Design review of a minibinder against a bacterial YdhG-like domain-containing protein

The target is a YdhG-like domain-containing protein from bacteria.

Target sequence: MKTYDSISAYIEACPAEHRTLLEQLRAIIQKNVPTAQETISYGIPTFKLRGNLIHFGLAKKHIGLYPGAAAVEAFKEALGAYKTSKGAIQLPLEEELPIGLIEDILRFSVAAQTKSA

Starting binder sequence: DNYVREEIERRARRFLEIMNGPEEVKRENAEELQRLADEAEELFDSSGSTDKEAQDMVSIMEDILEEFKEDNQ

Co-folded model of the target and the binder:
């Protein structure tokens, strides 16, 4: 199984045409949750706060965003334009990132971890 | 508990091992990929677990499998 030492290493291993979009997603998360620790879990970029906050990974035709089932359910109406499953959101590679929506999801997920403290 | 999480992790590790291989290997093991994802989901759902790491592994496998199936229709 291929592994990476960091999110930077993961993105560098991705096709060059997708690196800018992946770095943009990384930057949104860093800006909104600057105290989150970057790591690699299950072979993909992961941000940890108290536990796993959010993951993302490059698939063939989309970026998979994995905020967890609670977040996907909470935002299901706003996510109407996106293909989703129980804990996953598919962000098409040919579209700009929905920055505001991603930021809203991040705030939700941070609040959920803070409340369980 | 640790048992449920470990059983899900074992399945996720095998799933990702197949997916890191060549396209021919992935297609030859399409049924196994489906079984691994289905078994992990059943283990998670039937246990009543709230373990986010286990949930995330199931979610990741299901997303990868869905796209794989769409690409190979």
């Amino acid at each position: 199984m291929k592994t990476y030492d960091s999110i930077s290493a993961y993105i560098e291993a991705c096709p060059a045409e997708h690196r800018t979009l992946l770095e943009q997603l990384r930057a949104i998360i860093q800006k909104n949750v600057p105290t989150a620790q970057e790591t690699i879990s299950y072979g993909i970029p992961t941000f940890k706060l108290r536990g796993n906050l959010i993951h993302f990974g490059l698939a063939k035709k989309h970026i998979g965003l994995y905020p967890g089932a609670a977040a996907v359910e909470a935002f299901k109406e706003a996510l109407g334009a996106y293909k989703t499953s129980k804990g996953a959101i598919q962000l098409p590679l040919e579209e700009e990132l929905p920055i505001g929506l991603i930021e809203d999801i991040l705030r939700f997920s941070v609040a959920a971890q803070t409340k369980s403290a | 508990d640790n048992y449920v999480r470990e059983e899900i992790e074992r399945r996720a590790r095998r799933f990702l091992e197949i997916m890191n291989g060549p396209e021919e290997v992935k297609r030859e093991n399409a049924e196994e990929l489906q079984r691994l994802a289905d078994e992990a989901e059943e283990l998670f759902d039937s246990s009543g677990s709230t373990d986010k790491e286990a949930q995330d592994m199931v979610s990741i496998m299901e997303d990868i499998l869905e796209e794989f199936k769409e690409d190979n229709q």

All structures and binding outcomes here come from computation, and none has been measured in an experiment.

The first design makes the substitution D63I in helix 3 of the binder and ranks far worse than the start, which remains the incumbent. D63 hydrogen bonds to the target's H62, Y66 and Q90 and rests against its Y66 and A88. With isoleucine, the binder can no longer be placed reliably on the target. A hydrocarbon side chain cannot make those hydrogen bonds, which probably explains the loss.

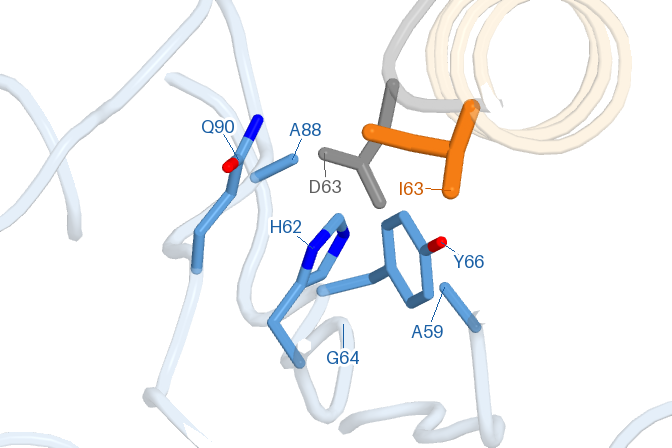
D63I is shown with the old side chain in gray, the new one in orange and target residues, including H62, Y66, A88 and Q90, in blue. The close-ups each come from a single predicted structure, whose polar contacts are dashed; the text counts only contacts that most of the models share.

K26Q, in helix 2, improves predicted binding and is carried forward. Neither side chain keeps a contact with the target. Elsewhere, binder R13 settles against target M1 and binder E67 loses its packing with target A59, but these shifts do not clearly explain the gain.

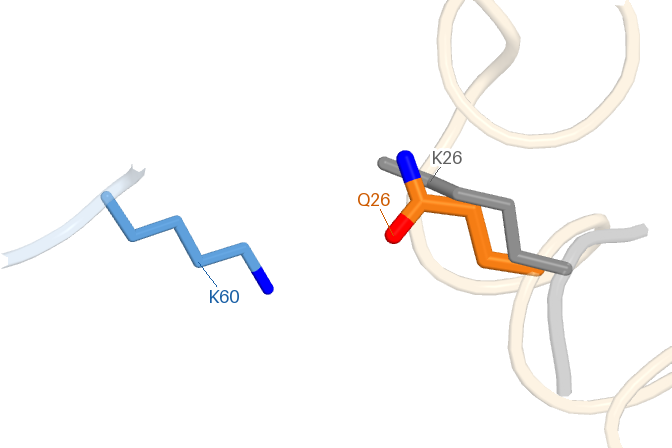
The binder's K26Q substitution is shown with target K60.

The next design pairs L16F in helix 1 with E23T in helix 2, and it scores below the incumbent. L16 lies against both M1 and Y42 of the target, whereas phenylalanine keeps only Y42. Threonine gives up the salt bridge from E23 to target K60. Binder I60 gains contact with target H55, but the binder also loses its D45 salt bridge to target K86 and its hydrogen bonds to the target backbone at N52 and A69. Either substitution could be responsible.

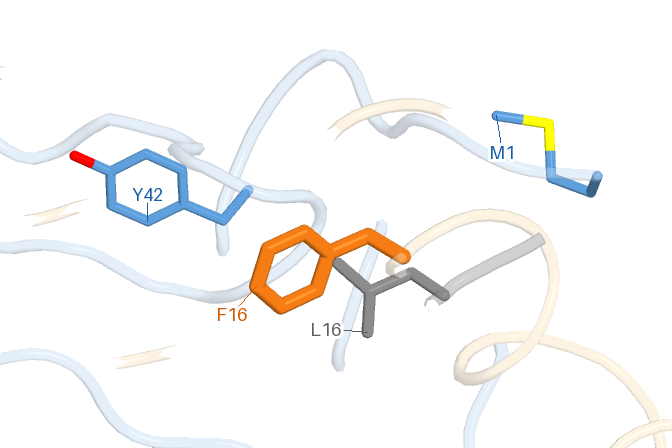
L16F is shown beside target M1 and Y42.

With G21Q, in the loop between helices 1 and 2, predicted binding is essentially unchanged. Neither residue engages the target in a lasting way, and the incumbent keeps its glycine.

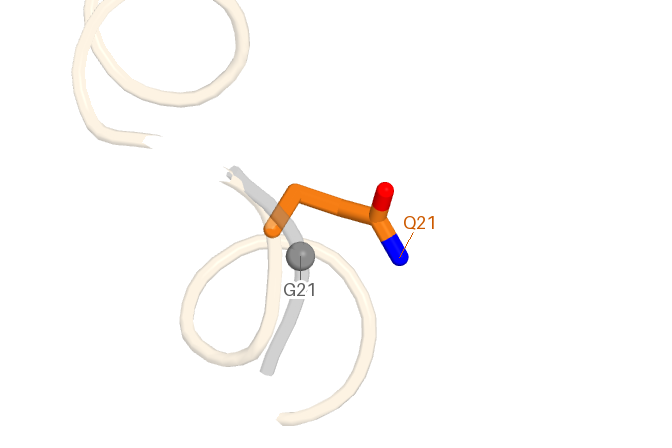
G21Q is shown with no target residue near enough to draw.

E17A, in helix 1, underperforms in silico. The glutamate has no stable target contact in the incumbent, while alanine touches target M1, and the salt bridge from binder D45 to target K86 disappears. The local contacts do not account for the decline.

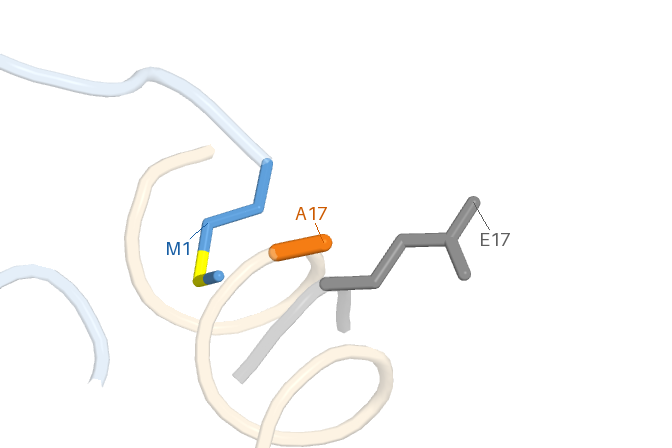
E17A is shown next to target M1.

N20E, at the end of helix 1, outperforms the incumbent in silico by a wide margin and is kept. Asparagine only grazes the target's M1 and K2. Glutamate packs against both and hydrogen bonds to the backbone of K2. Its extra methylene probably provides the reach, and its carboxylate is a good acceptor for a backbone NH.

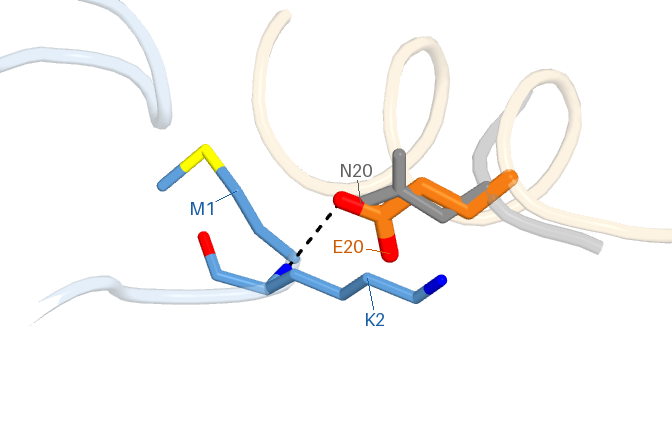
N20E is shown with target M1 and K2.

E17W is predicted to be tolerated, with no clear gain, and is not adopted. In the incumbent, which now carries E20, binder E17 rests against target M1. Tryptophan only brushes that residue, so its large ring appears to find little to cover.

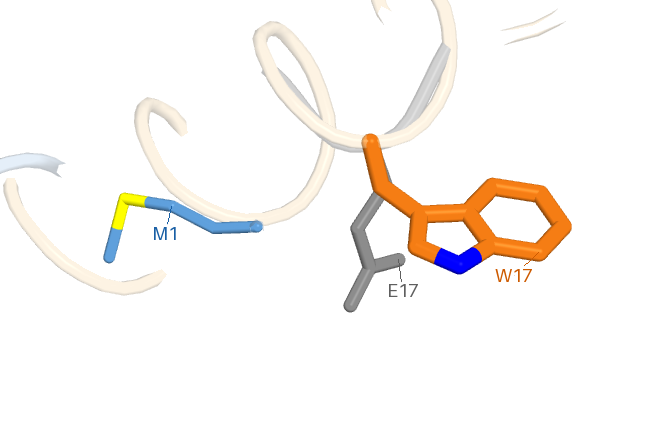
E17W is shown alongside target M1.

Predicted binding is reduced by L16Y. Leucine contacts target M1 and Y42 together, but tyrosine retains only M1. Phenylalanine in the earlier pair also holds just one of these partners, which suggests that a branched aliphatic side chain fits between them better than a flat ring does.

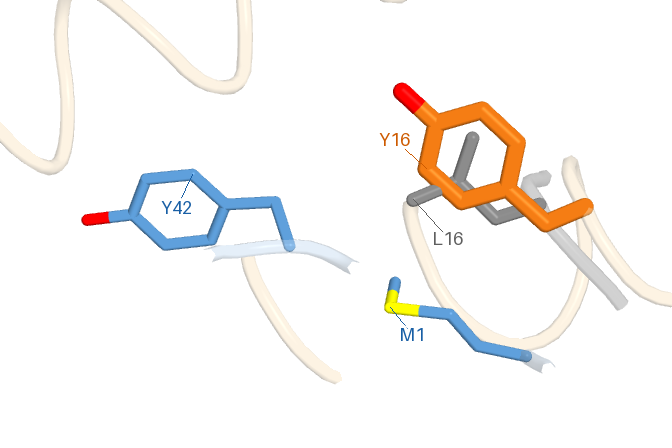
L16Y is shown with the target's M1 and Y42.

A design combining E20V with Q55S, in helix 3, ranks far worse. Valine loses the packing of E20 against target M1 and K2, and its side chain cannot hydrogen bond to the K2 backbone. Serine loses the hydrogen bond from Q55 to the backbone of target A69. New contacts between binder E53 and target Y42 do not compensate. The large gain from N20E makes E20V a likely contributor, although the two effects cannot be separated.

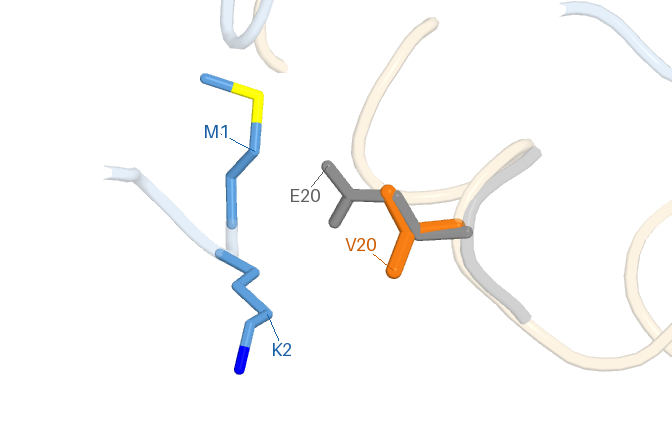
E20V is shown near target M1 and K2.

F44Y in helix 2 and I64R in helix 3 together score above the incumbent, and both are carried forward. Binder position 44 has no persistent target contact with either ring. I64 only skims target Y66, whereas the longer arginine lies against target A59. Binder Q55 gains packing with target A69, while binder D45 loses its salt bridge to target K86 and binder E67 its packing with target K61. The arginine contact is a plausible source of the gain, but neither substitution is tested alone.

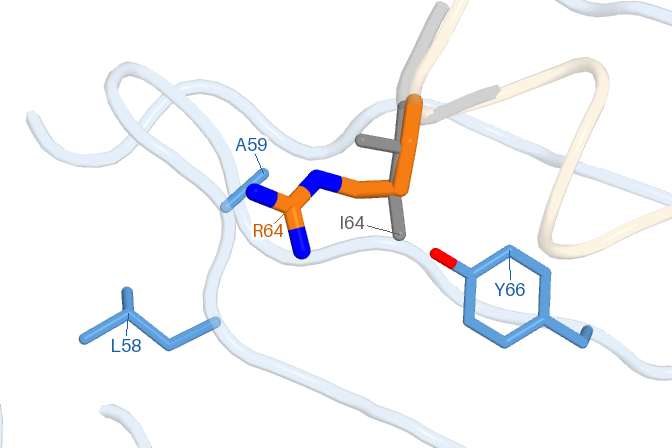
I64R is shown with target L58, A59 and Y66.

D63E is predicted to be severely damaging. Aspartate hydrogen bonds to target H62, Y66 and Q90, and glutamate keeps only the bond to Q90, though it still sits against Y66 and A88. Binder R64 also loses target A59, while binder E53 picks up target N52. Since the charge is the same, the likely problem is length: the added methylene seems to carry the carboxylate out of register with its partners.

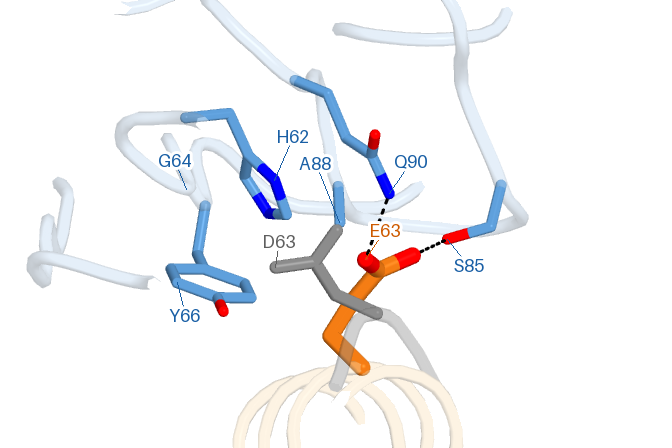
D63E is shown among target residues including H62, Y66, A88 and Q90.

Making D56E and R64F together in helix 3 greatly reduces predicted binding. E56 keeps the aspartate's hydrogen bonds to target N52 and H55, adds one to target Y42 and packs against all of them. F64 touches target L58 as well as A59, and binder E67 regains packing with target K61. However, binder Q55 lets go of target A69, and the salt bridge from binder E41 to target K86 breaks. The new side chains may gain local contacts at the expense of how the whole binder sits, though the share of each is unknown.

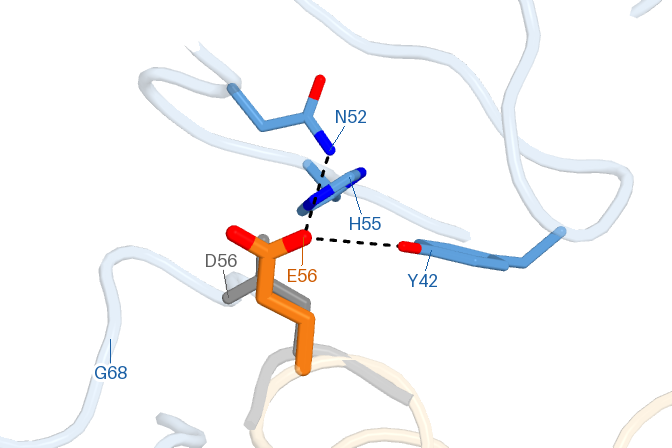
D56E is shown with target Y42, N52, H55 and G68.

The design with E20N and E67D scores far below the incumbent. Returning to asparagine at binder position 20 leaves only a faint touch on target M1, undoing an earlier large gain. In helix 3, E67 hydrogen bonds to target H62 and to the backbone of target K60 and K61. The shorter aspartate keeps only the K60 bond, while lying against target A59 and H62. Lost reach may matter at both positions, but the cost of E67D alone is not established.

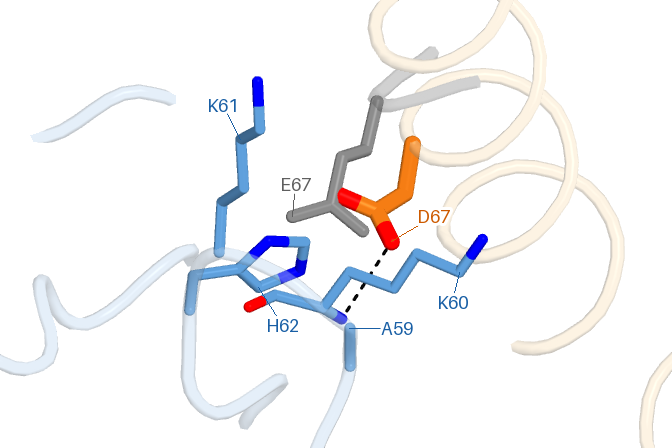
E67D is shown beside target A59, K60, K61 and H62.

D56N ranks worse than the incumbent. Asparagine preserves the packing and hydrogen bond with target H55 but loses the bond to target N52, and binder E41 again parts from target K86. An amide replaces an acceptor oxygen with a donor NH2, which may make it harder to satisfy N52 and H55 at once.

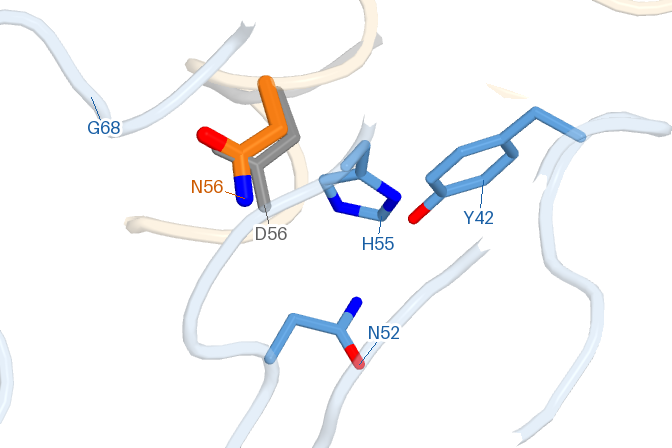
D56N is shown near target Y42, N52, H55 and G68.

R13F, in helix 1, leaves predicted binding about the same, so arginine stays. Both side chains lean on target M1, suggesting that this contact does not depend on a positive charge.

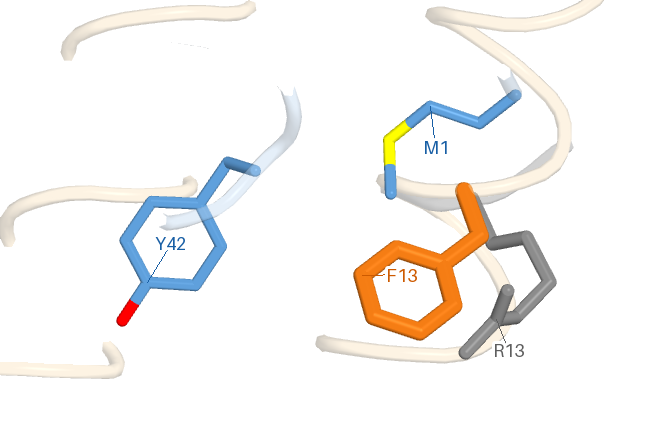
R13F is shown with target M1 and Y42.

In helix 3, E53W underperforms the incumbent in silico. The glutamate makes only glancing contact with target Y42, K48 and N52. Tryptophan packs against Y42 and N52 and forms hydrogen bonds with Y42. Binder D45 recovers its salt bridge to target K86, while binder Q55 loses its packing with target A69. The contacts look richer overall and offer no clear reason for the decline.

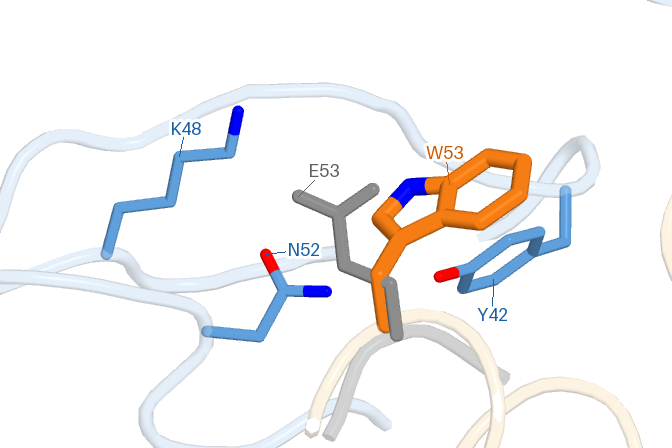
E53W is shown with target Y42, K48 and N52.

The helix 3 pair K52N and D56S is predicted to be tolerated, ranking about level with the incumbent without replacing it. Binder K52 has only marginal contacts, whereas the new asparagine sits against target G51 and N52 and hydrogen bonds to the latter's backbone. S56 keeps the hydrogen bonds to target N52 and H55 and adds packing with target Y42. Binder E53 gains hydrogen bonds to target Y42 and a salt bridge to target K48, while binder Q55 loses packing with target A69. The hydrogen bonds from position 56 may matter more than its charge, although K52N could be masking a cost of the serine.

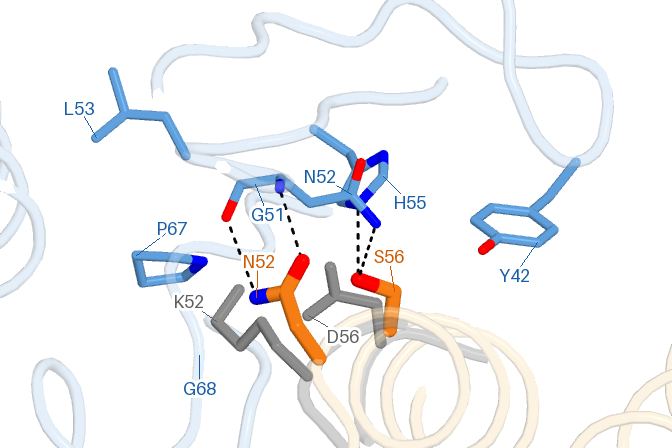
K52N and D56S are shown with target residues including Y42, G51, N52 and H55.

Predicted binding is effectively unchanged by E41K, in helix 2, and the incumbent stands. The substitution replaces a salt bridge to target K86 with a positive charge close to that lysine. The pairing evidently contributes little, perhaps because flexible lysines can turn their charges toward water.

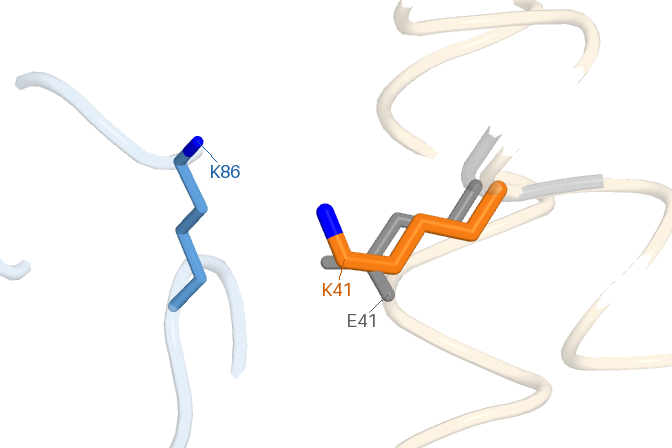
E41K is shown next to target K86.

E41D also scores about level with the incumbent and is not kept. The shorter acid makes no sustained contact with the target, which supports the inference that the salt bridge to target K86 is dispensable.

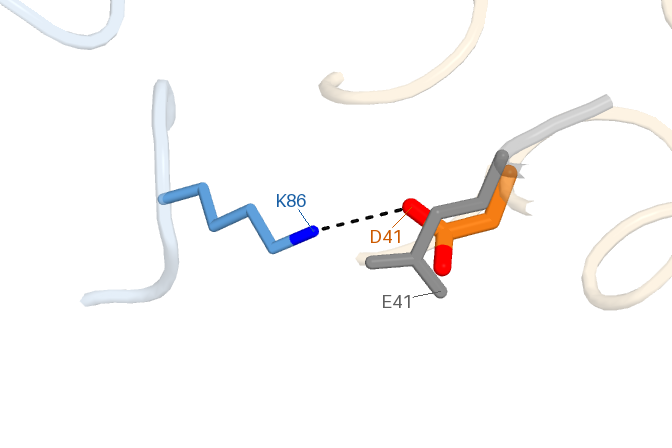
E41D is shown with target K86.

The best design overall carries N20E, K26Q, F44Y and I64R. It ranks far better than the start, and its interface is predicted with confidence.

Best binder sequence: DNYVREEIERRARRFLEIMEGPEEVQRENAEELQRLADEAEELYDSSGSTDKEAQDMVSIMEDRLEEFKEDNQ

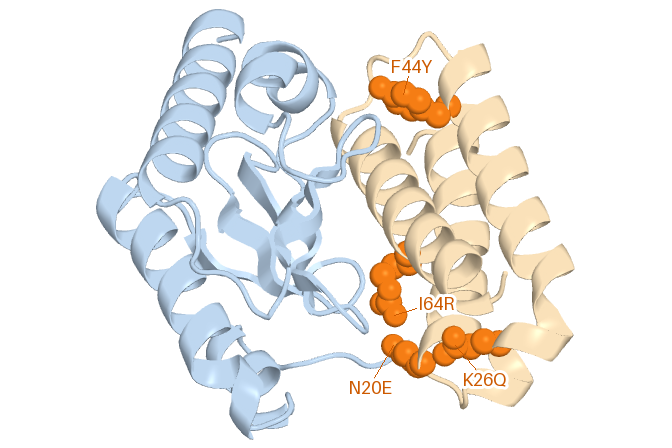
The whole complex is shown with the target in pale blue, the binder in pale orange and the side chains that differ from the start as orange spheres.

The predictions favor a binder that presents hydrogen-bond acceptors at closely matched distances. The clearest cases are aspartate at position 63, facing target H62, Y66 and Q90, and glutamate at 20, reaching target M1 and the backbone of K2. Position 56 is best served by a short side chain that bonds to both N52 and H55 of the target, either aspartate or, in the company of K52N, serine. Binder E67 and Q55 bond to the target backbone and are worth retaining, although the evidence for each comes from paired substitutions.

For packing, the predictions favor leucine at 16, between target M1 and Y42, and arginine at 64, against target A59, as introduced together with F44Y. Binder M57 and I60 cover the target's Y42, I44 and Y66 surface between them, and binder E70 and D71 pair with target lysines, but these positions are untested. Binder positions 13, 21 and 41 accept the substitutions tried, and 17 accepts tryptophan although alanine is predicted to be damaging. Glutamine is favored at 26 for no evident structural reason.

The predictions argue against a longer or nonpolar side chain at 63, a shorter one at 20, aromatic rings at 16, asparagine at 56 and tryptophan at 53. Added contacts alone are a poor guide on this target, where predicted binding appears to depend more on keeping the main hydrogen bonds in place.